# Substitutions in a minibinder against a DUF2087 protein

The target was a DUF2087 domain-containing protein from Acidimicrobiales bacteria.

Target sequence: MTSASTHITRLLAEPHRRAVVAALILASEPQTAGEIAARTGHSTRDVLGALERLMAGGLVANDGHQYTVQNQAFTDAARADADVPHPSEYGDQPDDIARVLDVAFRDGRLVQWPAKRTKRLVVLDHLAQLFEVGVHYSEDAVNERLSAFTDDVATPRRYLVDEWFLDRTGGEYWRCGGTIPSVDETLAER

Starting binder: MSEKLKELYEQLEFVKKNAKKLKERIKKGKSKYGIKRDKSFYKALLKKIDEIKDEIAEEIKKQ

The two are predicted to dock like this:
């Protein structure tokens, strides 16, 4: 399915279709095809063809041989684009880290483990951020947090312990390694 | 002692144990994630200890 903004961009790729839409926006009143032709300098035949395509695409409406632009279509497309998940969730990280995370996760869920250990540690460090320093967790609490990212919670739980992101004793887990956001920033402000 | 204060003291002892374990790991040169990041995590544990001490002090003032 083509996105709403891609649909609009394709409709407006043709110069005469852009001109027709611009004329309708500027007119502030419904226009006949003849009035549009006069404003754009295009033939009435070309304007009618453009209007047909724009109506089929939902950007123009016809009411009694007068035409108007559907301004809401632009607003709706912009709103739809704003709802698309955007890469900025990893954009505040170094490019090489962001690249590993973009491969390992799809739509926020873990889809593959990197084969190289150094890249796998990046994924594990990302998951370790689910756990606060100084807090202990039951195994069920660990599983609950990991379940947001995978149905196979046992694998990342085992890896986190094996690679010393989490430690465990007597059925309790706690954060024992990995990166800590803002530690250096906090110390610098002192 | 209030329930909150008991929780804070338990949390403080827990973080102190973690910091001690990590310091020993760094001293032995046994780093899985890199010595620089282990040292950074150790600093974070020390900061957390200070924060918990501040929370204890504030909780005592409320009593």
């Amino acid at each position: 399915m083509t996105s709403a903004s891609t649909h609009i961009t394709r409709l407006l790729a043709e110069p005469h279709r852009r001109a027709v839409v611009a004329a309708l926006i500027l007119a502030s009143e419904p226009q006949t095809a003849g009035e549009i032709a006069a404003r754009t300098g295009h033939s009435t035949r070309d304007v009618l063809g453009a209007l047909e395509r724009l109506m089929a695409g939902g950007l123009v409406a016809n009411d009694g041989h007068q035409y108007t632009v559907q301004n809401q279509a632009f607003t709706d497309a912009a709103r739809a684009d704003a709802d698309v998940p955007h890469p900025s969730e990893y954009g505040d990280q170094p490019d090489d880290i962001a690249r590993v995370l973009d491969v390992a996760f799809r739509d926020g869920r873990l889809v593959q483990w990197p084969a190289k250990r150094t890249k796998r540690l990046v994924v594990l460090d990302h998951l370790a951020q689910l756990f606060e320093v100084g807090v202990h967790y039951s195994e069920d609490a660990v599983n609950e947090r990991l379940s947001a990212f995978t149905d196979d919670v046992a694998t990342p739980r085992r890896y986190l312990v094996d690679e010393w992101f989490l430690d465990r004793t007597g059925g309790e887990y706690w954060r024992c390694g990995g990166t800590i956001p803002s530690v250096d920033e906090t110390l610098a402000e002192r | 002692m209030s329930e909150k204060l008991k929780e804070l003291y338990e949390q403080l002892e827990f973080v102190k144990k973690n910091a001690k374990k990590l310091k020993e790991r760094i001293k032995k040169g046994k780093s899985k994630y890199g010595i620089k990041r282990d040292k950074s995590f150790y600093k974070a544990l020390l900061k957390k200890i200070d924060e918990i001490k501040d929370e204890i002090a504030e909780e005592i003032k409320k009593q």

The site combined a loop around Gly134, a stretch from Asp162 to Asp167, and a strand bearing Trp174 that led into a glycine-containing loop. The binder had 63 residues, so every residue numbered above that belongs to the target.

All structures and binding effects described here were predicted computationally, not measured. Each mutant was made from, and compared with, the best design so far, called the baseline.

## Ala44→Glu

Ala44, in the binder's second helix, rested against target Ile180. Substituting glutamate weakened predicted binding. No reliable pose emerged, but a larger, charged side chain probably suited this nonpolar neighbor poorly.

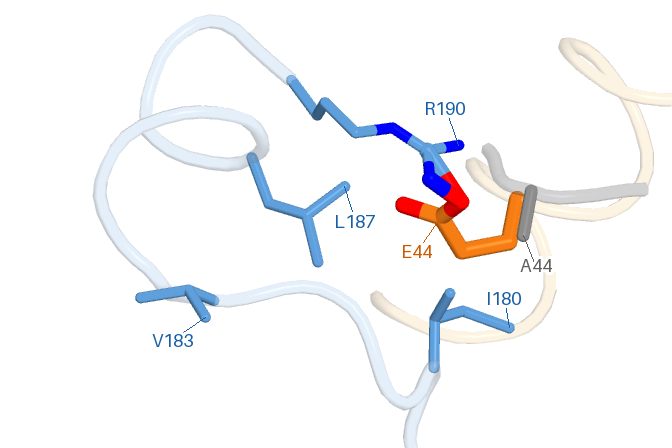
Ala44→Glu with target Ile180 and Val183, showing the old side chain in gray, the new one in orange and target residues in blue. In every panel, a dashed line is a polar contact in that particular model; some don't hold up in repeat predictions, and the text doesn't count them.

## Arg25→His

Arg25, in the first helix, touched Trp164 and hydrogen-bonded to the Cys176 backbone. When introduced into this binder, histidine had essentially no effect on modelled binding. It kept the Trp164 contact without the hydrogen bond, suggesting that this bond contributed little. The baseline retained arginine.

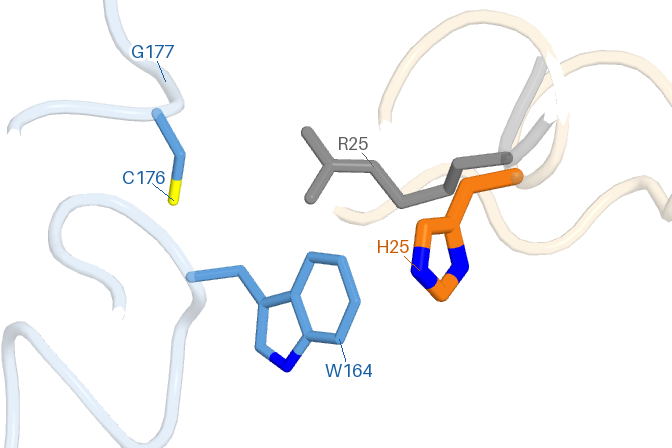
Arg25→His with target Trp164, Cys176 and Gly177.

## Asn18→Lys

Asn18, also in the first helix, lay against Trp174 and hydrogen-bonded to it. The lysine mutant showed a loss in predicted affinity. It could not be placed with confidence; a long, charged side chain may have been a poor partner for the indole ring.

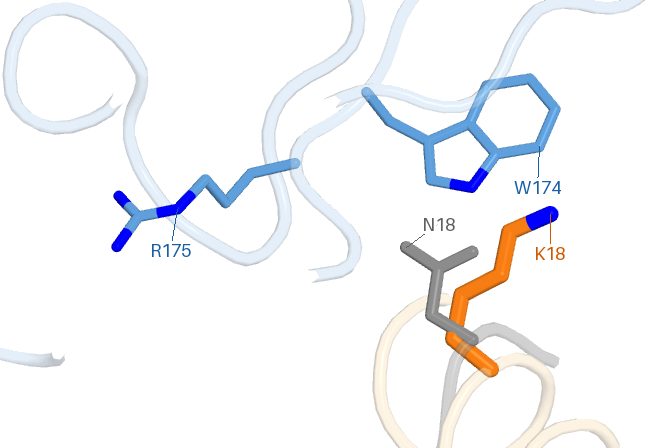
Asn18→Lys with target Trp174 and Arg175.

## Phe14→Leu and Tyr33→Gln

Phe14, in the first helix, contacted Gly134, His136 and Trp174, while Tyr33, in the binder's loop, touched Leu121 and Phe165. Together, the substitutions greatly improved predicted binding, and this mutant became the baseline.

Leu14 kept the old contacts and added Val135. Gln33 stayed against Phe165 and hydrogen-bonded to the backbones of Glu163, Trp164 and Gly178. Leucine may have fitted the surface more closely, and glutamine's amide, both donor and acceptor, plausibly suited the exposed backbone. Neither substitution was made alone, so the credit could not be divided.

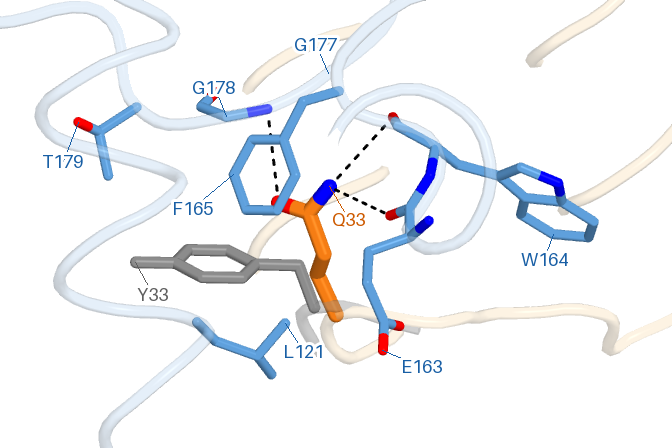
Tyr33→Gln with target Glu163, Trp164, Phe165 and Gly178.

## Lys21→Arg and Lys48→Arg

Lys21, in the first helix, formed a salt bridge with Asp167; Lys48, in the second, grazed Glu132 and Val133. Introducing both arginines impaired modelled binding. Arg21 kept the salt bridge and Arg48 still brushed Val133, so the contacts did not explain the loss.

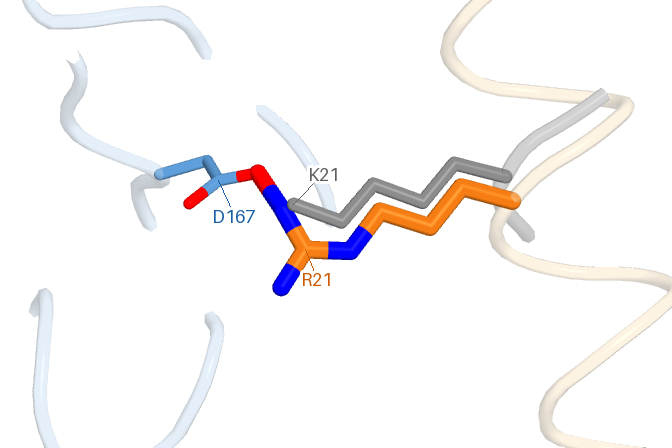
Lys21→Arg with target Asp167.

## Lys32→Glu and Arg37→Gly

Loop residue Lys32 hydrogen-bonded through its backbone to Arg117, bonded to the Asp162 backbone, and lay against Glu163 and Trp164. Arg37, in the second helix, touched Gly178 and Thr179. This mutant showed a large loss in computed affinity.

Its placement was uncertain. Glutamate may have been repelled by the acidic Asp162 and Glu163, and glycine may have loosened the helix.

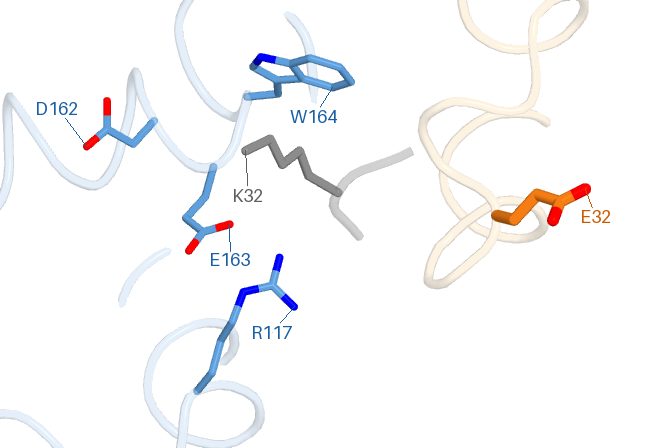
Lys32→Glu laid onto the earlier design's pose, with target Arg117, Asp162, Glu163 and Trp164.

## Lys32→Leu and Arg37→Tyr

The same positions changed again: Lys32, with its bonds to Arg117 and Asp162, and Arg37, beside Gly178 and Thr179. These substitutions sharply weakened predicted binding. Leu32 lost the hydrogen bonds and only skimmed Leu121 and Glu163, while Tyr37 kept Thr179. Poorer anchoring of the loop was a likely cause, although tyrosine could have contributed.

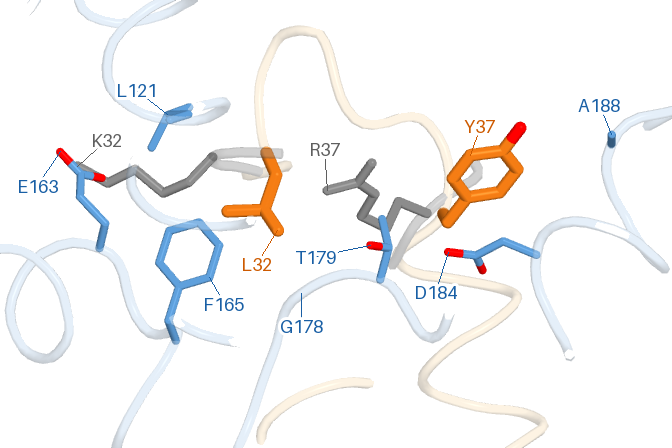
Lys32→Leu and Arg37→Tyr, with the old binder laid onto the new pose, beside target Leu121, Glu163, Gly178 and Thr179.

## Lys32→Ile and Gln33→Arg

Between them, Lys32 and Gln33 hydrogen-bonded to the target backbone from Asp162 to Trp164 and at Gly178. When introduced together, isoleucine and arginine severely impaired modelled binding.

Ile32 made only glancing contact with Asp162 and Trp164. Arg33 touched Trp164 but hydrogen-bonded only to Glu163, and binder Lys30 lost its contact with Trp164. Moving the positive charge along by one residue apparently could not replace the loop's hydrogen-bond network.

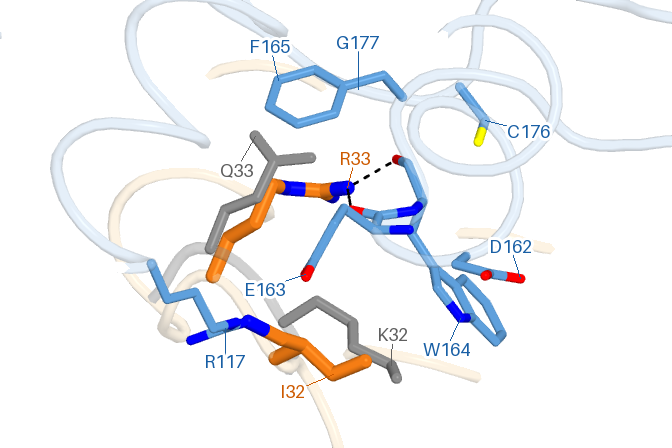
Lys32→Ile and Gln33→Arg with target Arg117 and Asp162 through Phe165.

## Leu45→Ile

Leu45, in the second helix, only just reached Val133 in the baseline. The isoleucine mutant showed a large loss in predicted affinity. Ile45 sat more fully against Val133, but contacts shifted elsewhere: Leu14 lost Gly134 and Lys30 lost Trp164, while Val15 and Lys21 gained contacts. Isoleucine branches close to the backbone, which may have altered how the helices sat on the target.

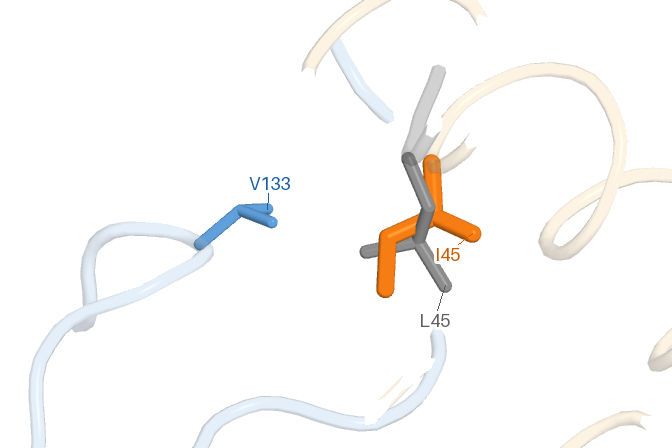
Leu45→Ile with target Val133.

## Arg25→Lys

In this baseline, Arg25 rested against Trp164. Substituting lysine weakened computed binding. The contact persisted, leaving no clear explanation. Since histidine had been tolerated earlier, a flat group against the indole may have mattered more than charge.

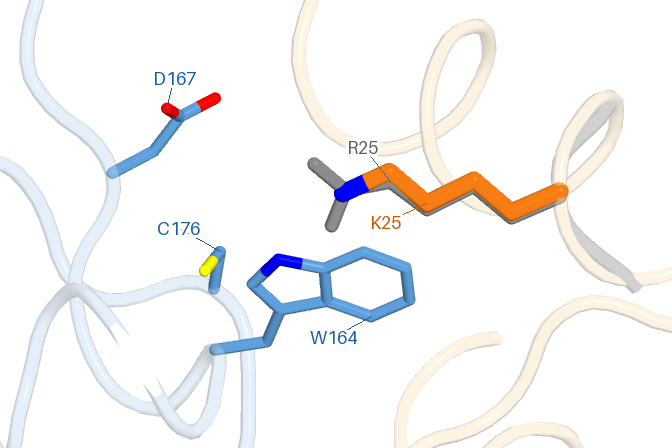
Arg25→Lys with target Trp164, Asp167 and Cys176.

## Asn18→Ile

Asn18 still touched and hydrogen-bonded to Trp174. When introduced into this binder, isoleucine improved predicted binding, and the mutant became the baseline. Ile18 gave up the hydrogen bond but nestled against both Trp174 and Cys176. Taken with the lysine result, this suggested that the patch favored nonpolar packing.

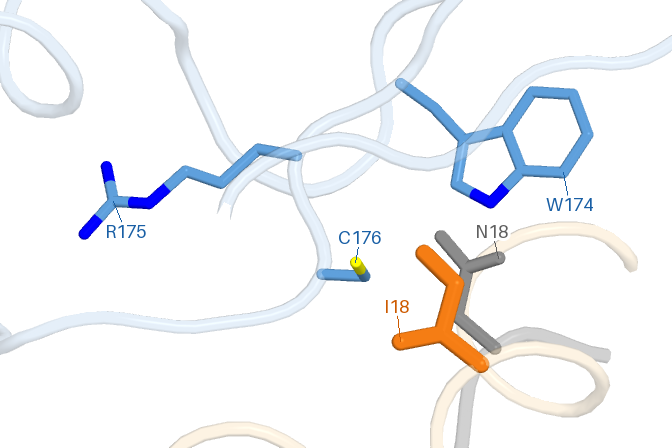
Asn18→Ile with target Trp174, Arg175 and Cys176.

## Leu14→Ala

Leu14 covered Gly134, Val135, His136 and Trp174. The alanine mutant showed a steep loss in modelled affinity. Ala14 made no lasting target contact, and binder Lys17 lost a contact with Trp174 that had appeared alongside Ile18. A methyl group was probably too short to span this surface.

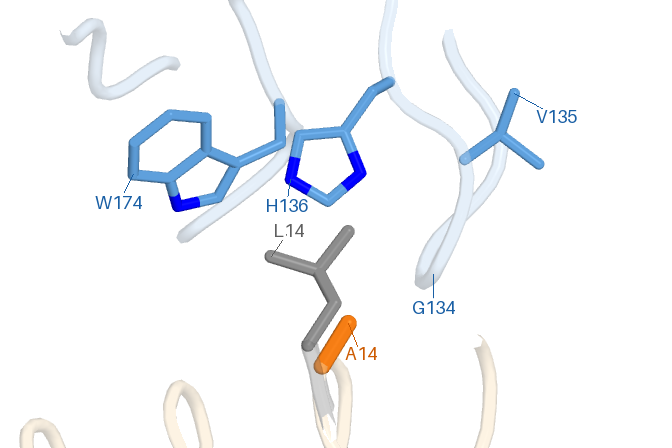
Leu14→Ala with target Gly134, Val135, His136 and Trp174.

## Leu14→Ser and Lys48→Tyr

Leu14 bridged the Gly134 loop and Trp174, while Lys48 lightly touched Glu132 and Val133. These substitutions greatly weakened predicted binding. Ser14 touched Gly134 and hydrogen-bonded to His136 but lost Val135 and Trp174; Tyr48 lay against Val133. Lost bulk at position 14 would agree with the alanine result, though tyrosine's effect was not isolated.

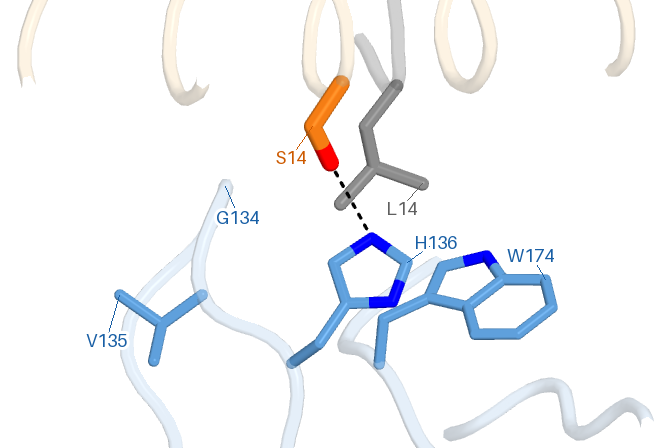
Leu14→Ser with target Gly134, Val135, His136 and Trp174.

## Gln11→Tyr and Arg25→Trp

Along the first helix, Gln11 contacted Gly134 and Arg25 contacted Trp164. Introducing both aromatic residues severely impaired computed binding. No dependable pose was found; either bulky side chain might have crowded the interface.

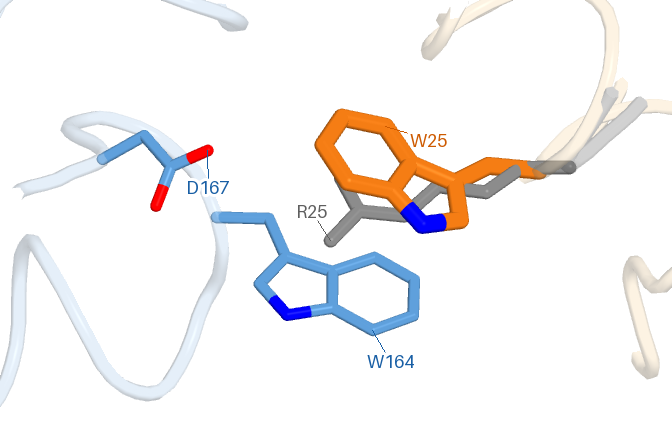
Arg25→Trp laid onto the earlier design's pose, with target Trp164 and Asp167.

## Glu51→Asp

Glu51, in the second helix, had no persistent contact with the target. The aspartate mutant showed essentially no change in predicted affinity and was not kept. Asp51 likewise made no lasting contact, so shortening the side chain while preserving its charge presumably mattered little.

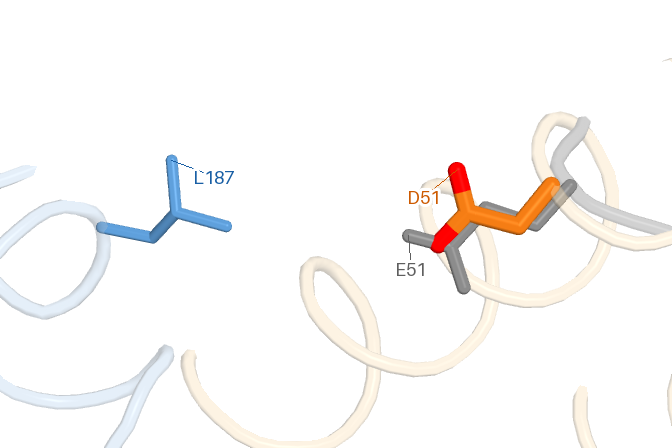
Glu51→Asp with target Leu187.

## Lys21→Pro

Lys21 still formed its salt bridge with Asp167. Substituting proline greatly weakened modelled binding. The mutant's position could not be established, but proline cannot form that bridge and, lacking a backbone amide hydrogen, probably disturbed the first helix.

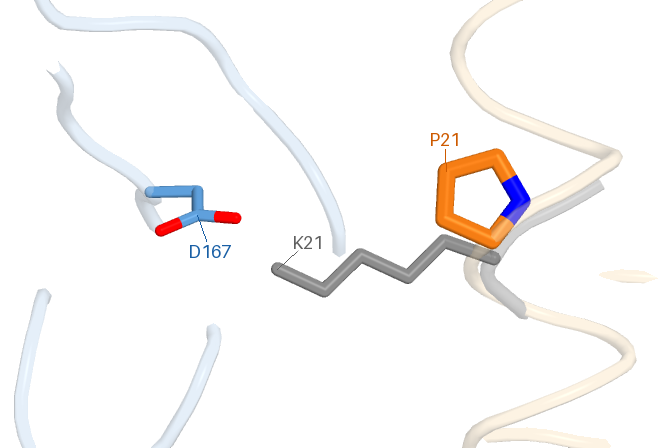
Lys21→Pro with target Asp167.

## The final design

The best design carried Phe14→Leu, Asn18→Ile and Tyr33→Gln. It was predicted to bind far better than the starting binder, and its interface was modelled with confidence.

Final binder: MSEKLKELYEQLELVKKIAKKLKERIKKGKSKQGIKRDKSFYKALLKKIDEIKDEIAEEIKKQ

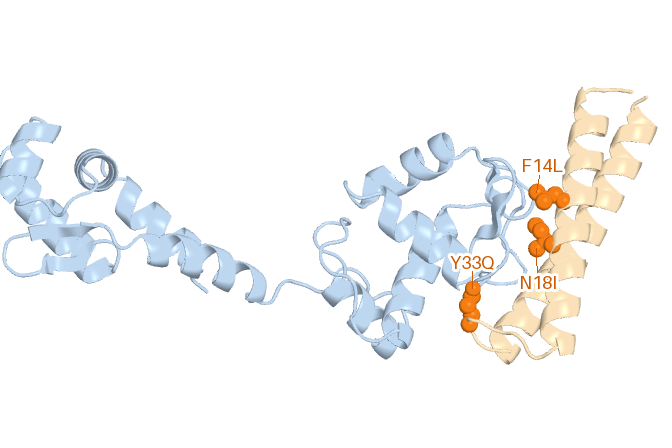
The final complex, with the target in pale blue, the binder in pale orange and the side chains that differ from the start as orange spheres.

## What this target wanted from a binder

On the first helix, the predictions favored medium-sized nonpolar side chains, Leu14 and Ile18, around target Trp174. Further along, they supported keeping Lys21 opposite Asp167 and a flat group at position 25, arginine or possibly histidine, against Trp164.

In the binder's loop, they favored polar Lys32 and Gln33, hydrogen-bonded to the target backbone, although these positions were only changed in double mutants. On the second helix, they favored small Ala44 beside Ile180 and leucine over isoleucine at position 45. Arg37 and Phe41 lay along the target's loop after Trp174, with Phe41 also reaching Val133, but Phe41 was never varied.

The predictions argued against small residues at position 14, lysine at 18 or 25, glutamate at 44, proline at 21, and substitutions that removed the loop's hydrogen bonds.